Engineer: The site on this phage head-tail connector protein from Eubacterium is helical, and it mixes greasy side chains with charged and polar ones. How does a nanobody cover the former without leaving the latter short of partners?

The target sequence is: MNESILETVAKAVGIGESYDHFNDELVMHINTVLMGLRQIGVGPSEPFLITDSTATWTNFLGDDKNYEAVKTYVCLRVRMLFDPPTSSTLADSMKNQIAEWEWRLNLEYECNKQKEGETNSGE

The starting nanobody is: QVQLVESGGGLVRTGGSLRLSCAASGSTSDILFRKWYRQAPGLQREWIATISNNGRTAYASSVEGRFTGSRENEETVYLYLNNLEPEDTAVYYCEVIMYGTLDRYWGQGTQVTVSS

Analyst: At the start, the binder's CDR2 lies against the target's Trp103, CDR1 spans Glu102 to Glu110, and CDR3 reaches Gln39, Ile40 and Arg77. Numbering runs sequentially along each chain, without an antibody scheme. All structures and binding effects here are computed, and none is measured.

Engineer: If we swap in F33L, in CDR1, does the binder hold the target any differently?

Analyst: Yes, it is predicted to hold better, and this becomes the running best. Phe33 rests against the target's Glu102, Trp103 and Asn106, and leucine keeps the last two. The binder's Leu32 now reaches Ala99, while its Tyr99 meets the target's Lys95 and hydrogen-bonds to that backbone. A smaller hydrophobe may let the neighboring loops settle closer.

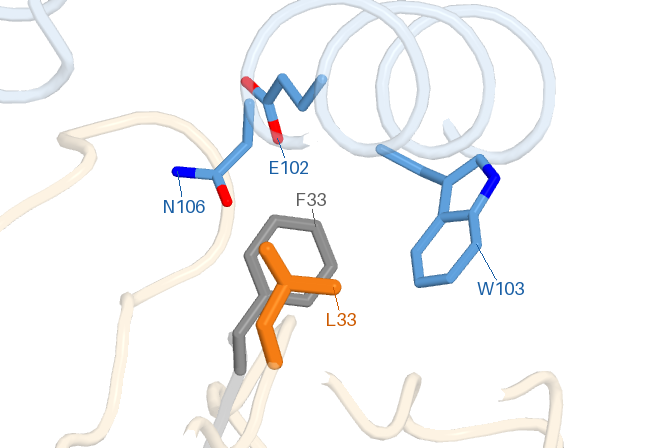
F33L beside target Glu102, Trp103 and Asn106, with the old side chain gray, the new one orange and target residues blue. These views use one predicted model apiece and draw its polar contacts as dashes; the discussion ignores those that don't recur across predictions.

Engineer: Does D103L, in CDR3, compromise recognition?

Analyst: No, predicted recognition is about the same, and the running best stays. The binder's Asp103 hydrogen-bonds to the target's Gln39, whereas leucine finds no lasting partner. Hydrogen bonds from the binder's Tyr99 and Thr101 also disappear, so these bonds seem individually dispensable.

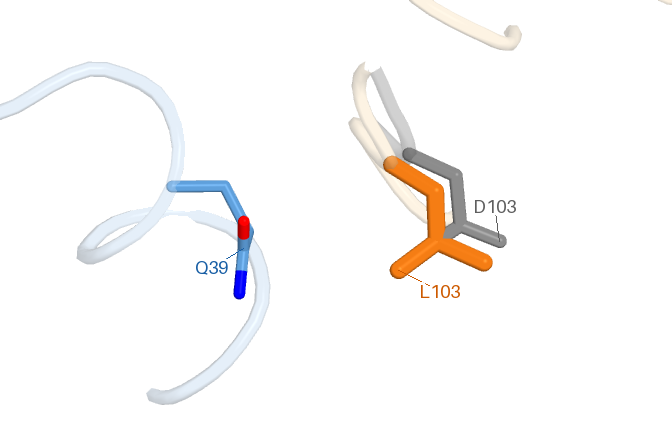
D103L beside target Gln39.

Engineer: What is your best estimate for G100I, in CDR3: does it strengthen, weaken or preserve binding?

Analyst: It weakens binding greatly, by this estimate. The backbone of Gly100 hydrogen-bonds to the target's Arg77 and Glu102, and with isoleucine the binder cannot be placed reliably. A branched side chain may crowd that close approach or forbid a turn that glycine allows.

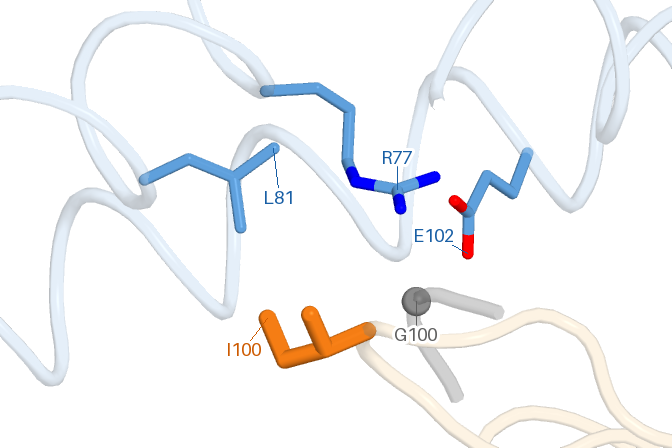
G100I with target Arg77, Leu81 and Glu102.

Engineer: True or false: L102F, also in CDR3, strengthens binding.

Analyst: False; predicted binding gets much weaker. Leu102 nestles among the target's Gly36, Leu37, Ile40 and Glu102, while the phenylalanine candidate has no dependable docking. A rigid ring probably suits that hollow poorly.

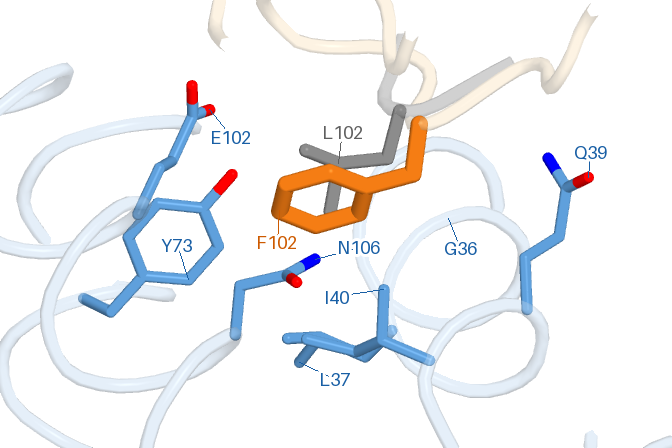
L102F amid target residues including Gly36, Leu37, Ile40 and Glu102.

Engineer: With L32I/A58V, in CDR1 and CDR2, does the binder's grip change?

Analyst: Yes, the predicted grip is far weaker. Leu32 touches the target's Ala99 and Glu102, and Ala58 sits against Trp103 and Leu107. The candidate's position is uncertain. Both mutations add branching next to the backbone, which could crowd the helix, but I cannot separate their effects.

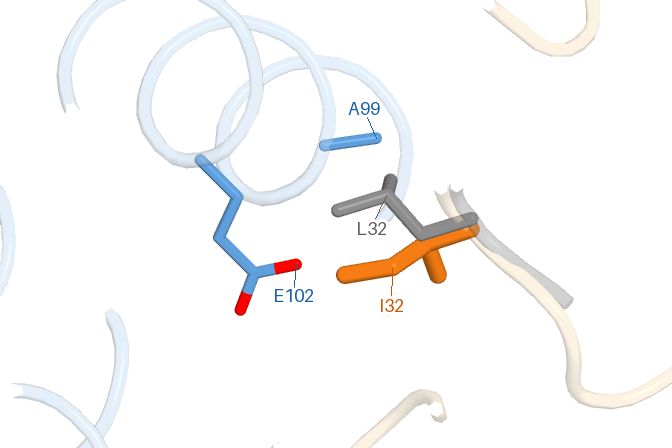
L32I near target Ala99 and Glu102, with the variant laid onto the earlier design's pose.

Engineer: Is recognition compromised by K35R/T57A, again in CDR1 and CDR2?

Analyst: Yes, severely in the prediction, and no trustworthy complex emerges. Lys35 hydrogen-bonds to the target's Asn106 and forms a salt bridge with Glu110, while Thr57 only grazes Trp103. Arginine keeps the charge, but its broader tip may not fit both partners. The threonine could also matter to the loop's shape.

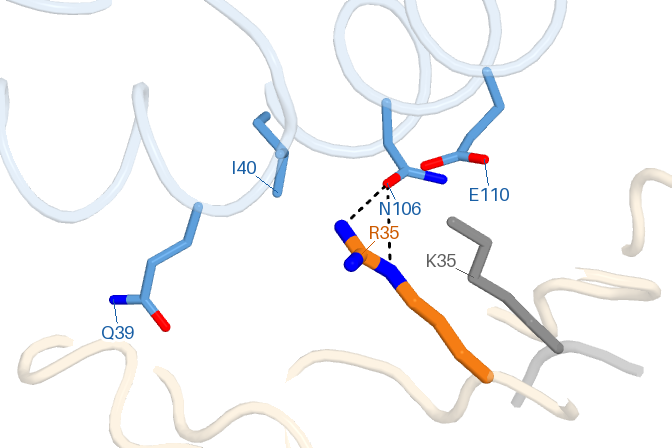
K35R with target Gln39, Ile40, Asn106 and Glu110.

Engineer: How would you estimate the effect of R56M/D103N, in CDR2 and CDR3?

Analyst: I estimate much weaker binding, with no settled arrangement. Arg56 pairs with the target's Glu100 and lies along Trp103, and the binder's Asp103 bonds to Gln39. Methionine cannot make a salt bridge. Since leucine is tolerated at binder position 103, I suspect the loss of arginine, though the pair cannot prove it.

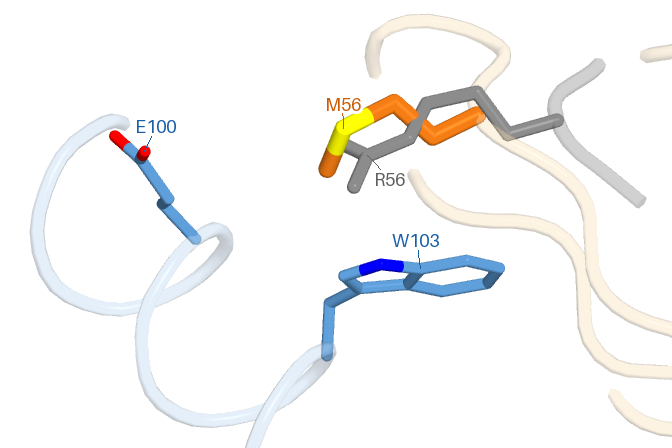
R56M beside target Glu100 and Trp103.

Engineer: True or false: L33N/S52I, in CDR1 and CDR2, strengthens binding.

Analyst: False; binding is predicted to fall sharply. Leu33 and Ser52 both touch the target's Trp103, with Leu33 also meeting Asn106. The new contacts are too uncertain to read. Asparagine may cover the indole ring poorly, isoleucine may crowd it, or both.

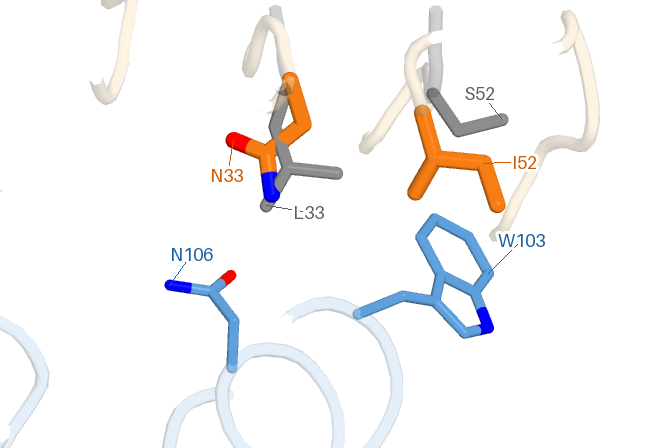
L33N/S52I near target Trp103 and Asn106, with the variant laid onto the earlier design's pose.

Engineer: If we swap in R104H, in CDR3, does the binder hold on differently?

Analyst: Yes, its modelled hold is far weaker. Like arginine, histidine touches the target's Gln39 and hydrogen-bonds to its backbone. Elsewhere, the binder's Tyr37 loses some contact with Glu110, and Leu102 parts from Leu37. These small changes do not readily explain so large a drop.

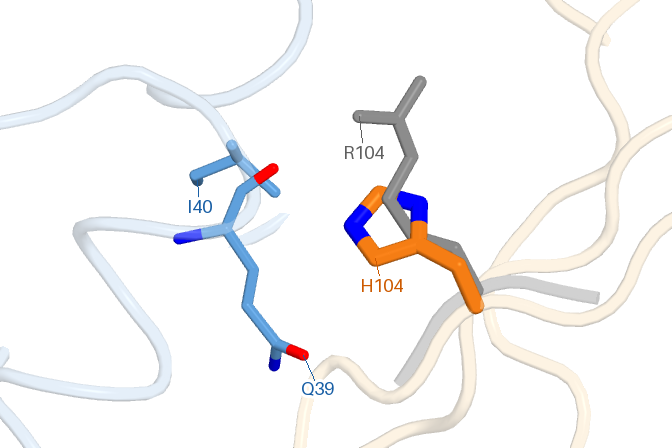
R104H beside target Gln39 and Ile40.

Engineer: Does L32M/T57L, in CDR1 and CDR2, compromise recognition?

Analyst: Yes, predicted recognition suffers badly. Leu32's contacts with the target's Ala99 and Glu102, and Thr57's faint one with Trp103, give way to an unresolved docking. Both replacements are hydrophobic and longer, and either could be responsible.

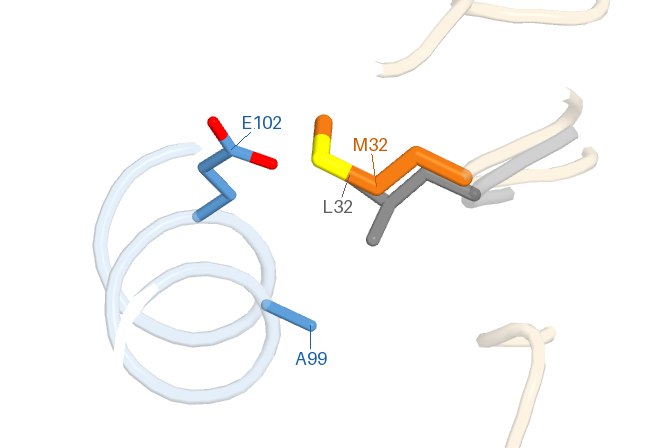
L32M near target Ala99 and Glu102, with the variant laid onto the earlier design's pose.

Engineer: Would you expect T101Q/L102Y, both in CDR3, to strengthen, weaken or preserve binding?

Analyst: I expect it to weaken binding greatly, and the binder has no reliable placement. Thr101 bonds through its backbone to the target's Gln39, next to Leu102 in its hollow. Another ring there recalls the phenylalanine result, although glutamine may also disturb the loop.

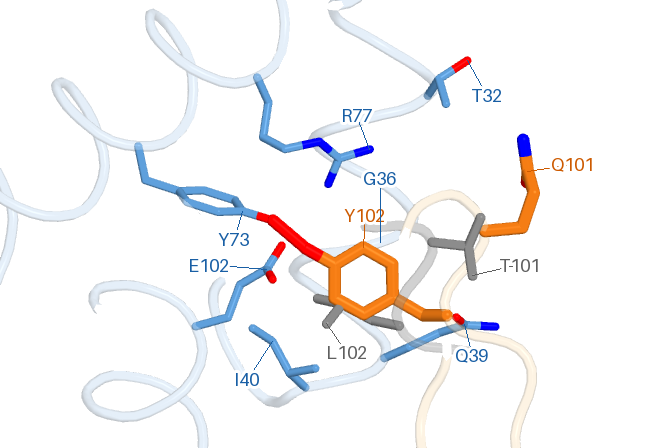
T101Q/L102Y amid target residues including Gly36, Gln39, Ile40 and Arg77.

Engineer: True or false: S52N/D103N, in CDR2 and CDR3, strengthens binding.

Analyst: True, predicted binding improves, and both mutations join F33L in the running best. Asn52 touches the target's Trp103 as serine does, while Asn103 only brushes Gln39, where aspartate makes a hydrogen bond. The binder's Ile97 gains contact with Ile40, but Tyr99 leaves Lys95 and Ile98. This trade does not clearly explain the gain, and neither mutation can claim it alone.

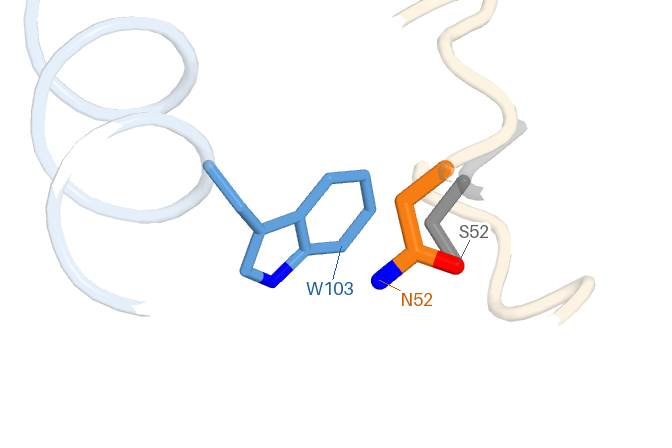
S52N beside target Trp103.

Engineer: With L33K/N52F, in CDR1 and CDR2, does the hold on the target change?

Analyst: Yes, the computed hold is far weaker, and the docking becomes doubtful. Leu33 and Asn52 both border the target's Trp103. Lysine brings a charge that may be costly to bury, and phenylalanine brings considerable bulk. Either could spoil the fit.

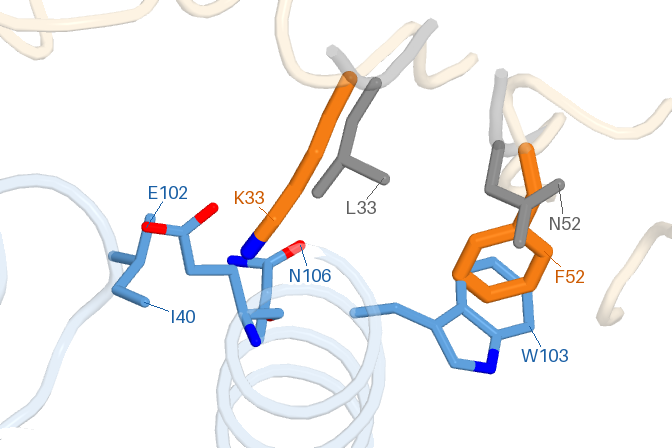
L33K/N52F near target Ile40, Glu102, Trp103 and Asn106, with the variant laid onto the earlier design's pose.

Engineer: Does L102P, in CDR3, compromise recognition?

Analyst: Yes, predicted recognition is worse. The binder shifts, and proline meets the target's Met35 in place of leucine's Gly36, Ile40 and Glu102. The binder's Thr50 and Asn52 find new hydrogen bonds, but Gly100 loses Arg77, Leu33 leaves Trp103, and Leu32 leaves Ala99. Proline's short, constrained ring probably cannot anchor the loop as leucine does.

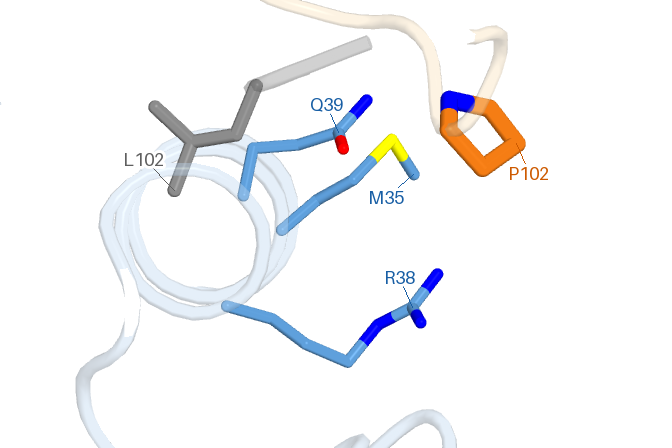
L102P near target Met35, Arg38 and Gln39, with the old binder laid onto the new pose.

Engineer: What is your estimate for L102Y on its own?

Analyst: It weakens binding, by this estimate. Tyrosine keeps leucine's contacts, adds the target's Gln39, and hydrogen-bonds to Arg77 and Glu102. However, the binder's Gly100 loses its bond to Arg77, and Ile97 loses Ile40. The ring seems to make its contacts at its neighbors' expense.

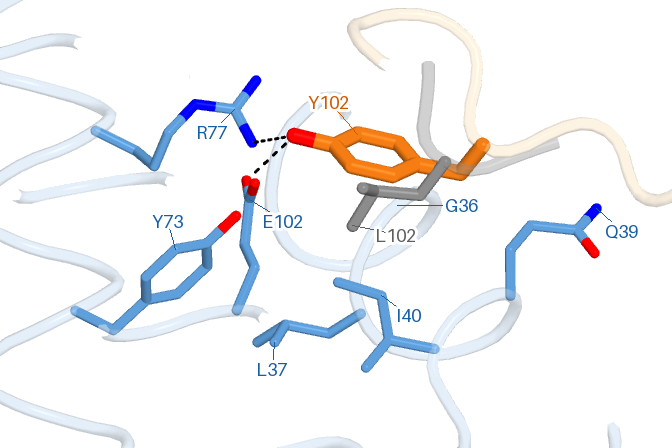
L102Y amid target residues including Gln39, Ile40, Arg77 and Glu102.

Engineer: True or false: N52Q, in CDR2, strengthens binding.

Analyst: False; predicted binding gets weaker. Glutamine still touches the target's Trp103, and the binder's Asn103 gains a hydrogen bond to Gln39, but Arg104 comes near the target's Lys113, a like charge. That repulsion or the extra side-chain length may be the cost, though the contacts do not settle it.

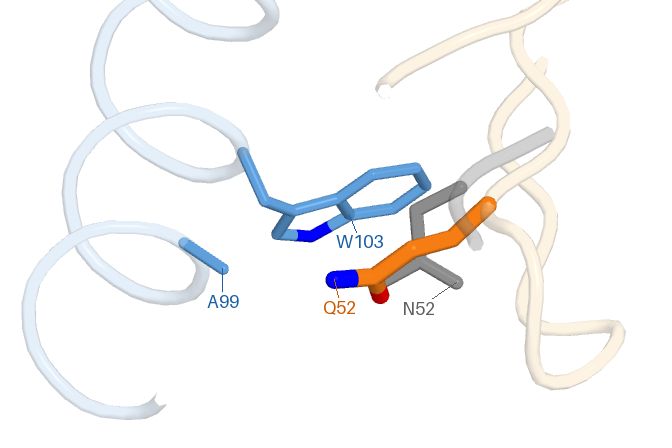
N52Q beside target Ala99 and Trp103.

Engineer: If we swap in R56H/L102V, in CDR2 and CDR3, is the grip any different?

Analyst: Yes, the predicted grip is much poorer, with no credible placement. Histidine is shorter than arginine and mostly neutral, so it is unlikely to keep the salt bridge to the target's Glu100. Valine may underfill leucine's hollow by Gly36 and Ile40. Their shares of the loss are unknown.

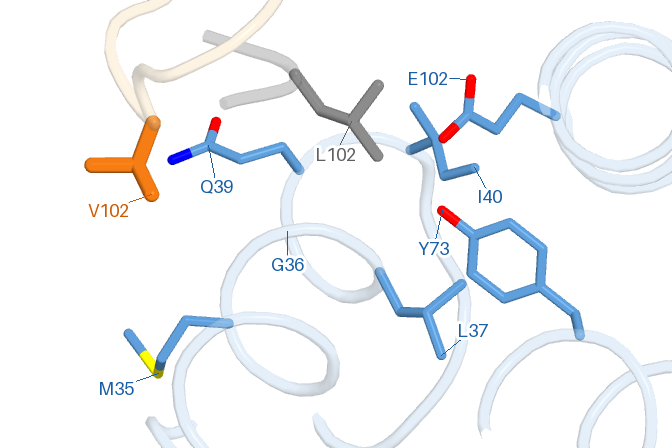
L102V near target residues including Gly36, Ile40 and Glu102, with the variant laid onto the earlier design's pose.

Engineer: Does L32N, in CDR1, compromise recognition?

Analyst: No, predicted recognition improves greatly, and L32N joins the running best. Leucine merely rests against the target's Ala99 and Glu102. Asparagine still touches Ala99, and it hydrogen-bonds to both that residue's backbone and Glu102. The binder's Tyr99 also regains Lys95 and Ile98, and Lys35 fits against Asn106. The amide apparently satisfies polar groups that a hydrocarbon can only cover.

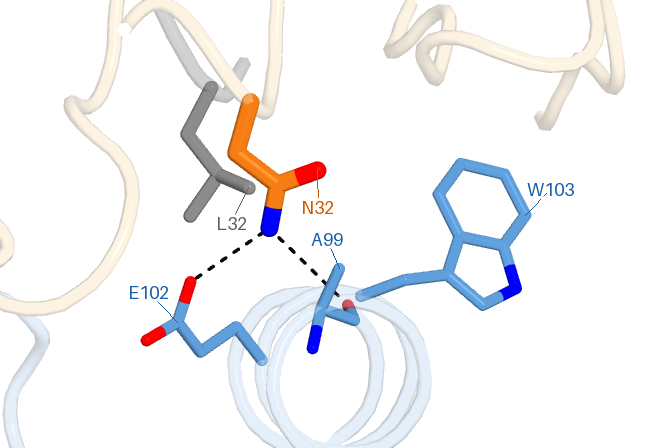
L32N beside target Ala99, Glu102 and Trp103.

Engineer: Does I97Y, in CDR3, strengthen, weaken or preserve binding, by your estimate?

Analyst: It is predicted to weaken it, so the running best stays. Tyrosine keeps isoleucine's contact with the target's Ile40 and adds Gln39. Yet the binder's Thr101 and Asn103 lose their hydrogen bonds to Gln39, and Lys35 loses some contact with Glu110. The larger ring may be nudging its neighbors out of place.

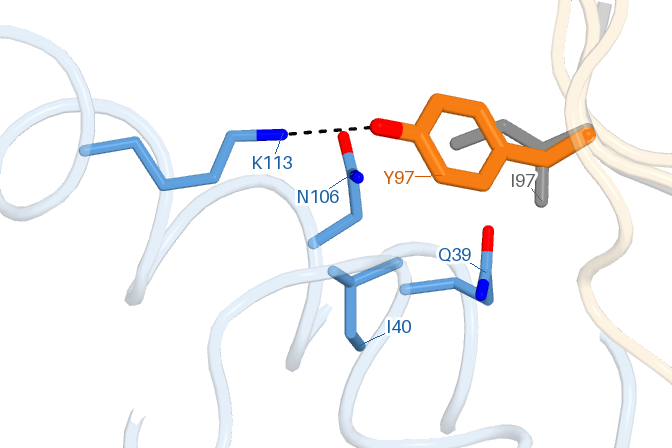
I97Y with target Gln39, Ile40, Asn106 and Lys113.

Engineer: Which design comes out best overall?

Analyst: The one carrying L32N/F33L/S52N/D103N. It is predicted to bind far better than the start, and its modelled interface is confident.

Its sequence is: QVQLVESGGGLVRTGGSLRLSCAASGSTSDINLRKWYRQAPGLQREWIATINNNGRTAYASSVEGRFTGSRENEETVYLYLNNLEPEDTAVYYCEVIMYGTLNRYWGQGTQVTVSS

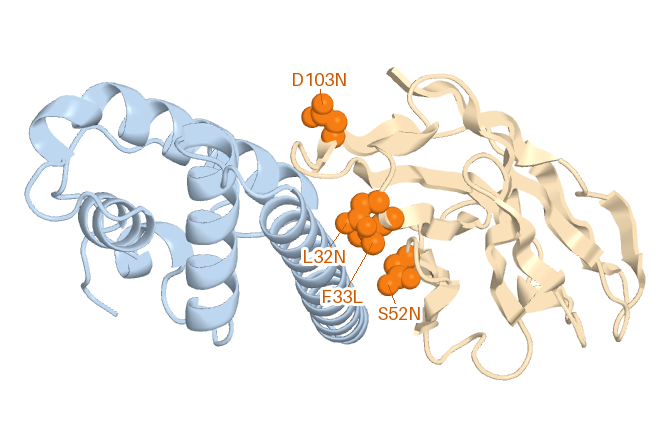
The whole final complex, with the target pale blue, the binder pale orange and the side chains that differ from the start as orange spheres.

Engineer: So what does this target want from a binder?

Analyst: The predictions favor a close fit around the target's Trp103, made by the binder's Leu33, Thr50, Asn52, Arg56 and Ala58. Leucine does better than phenylalanine at 33, and asparagine better than glutamine at 52. The target's glutamates are met by polar partners: Asn32 for Glu102, Arg56 for Glu100, and Lys35 with framework Tyr37 for Glu110. Framework Trp47 covers Leu107. Of these, the amide at 32 has the clearest support, while several others change only in pairs or go untested.

In CDR3, the predictions favor glycine at 100, with its backbone bonded to the target's Arg77 and Glu102, leucine at 102 in the hollow by Gly36 and Ile40, isoleucine at 97 and arginine at 104. Binder position 103 is more forgiving. They argue against a bulky residue at 100, an aromatic ring or proline at 102, tyrosine at 97 and histidine at 104. On this surface, an added contact seems to pay only when the surrounding ones survive it.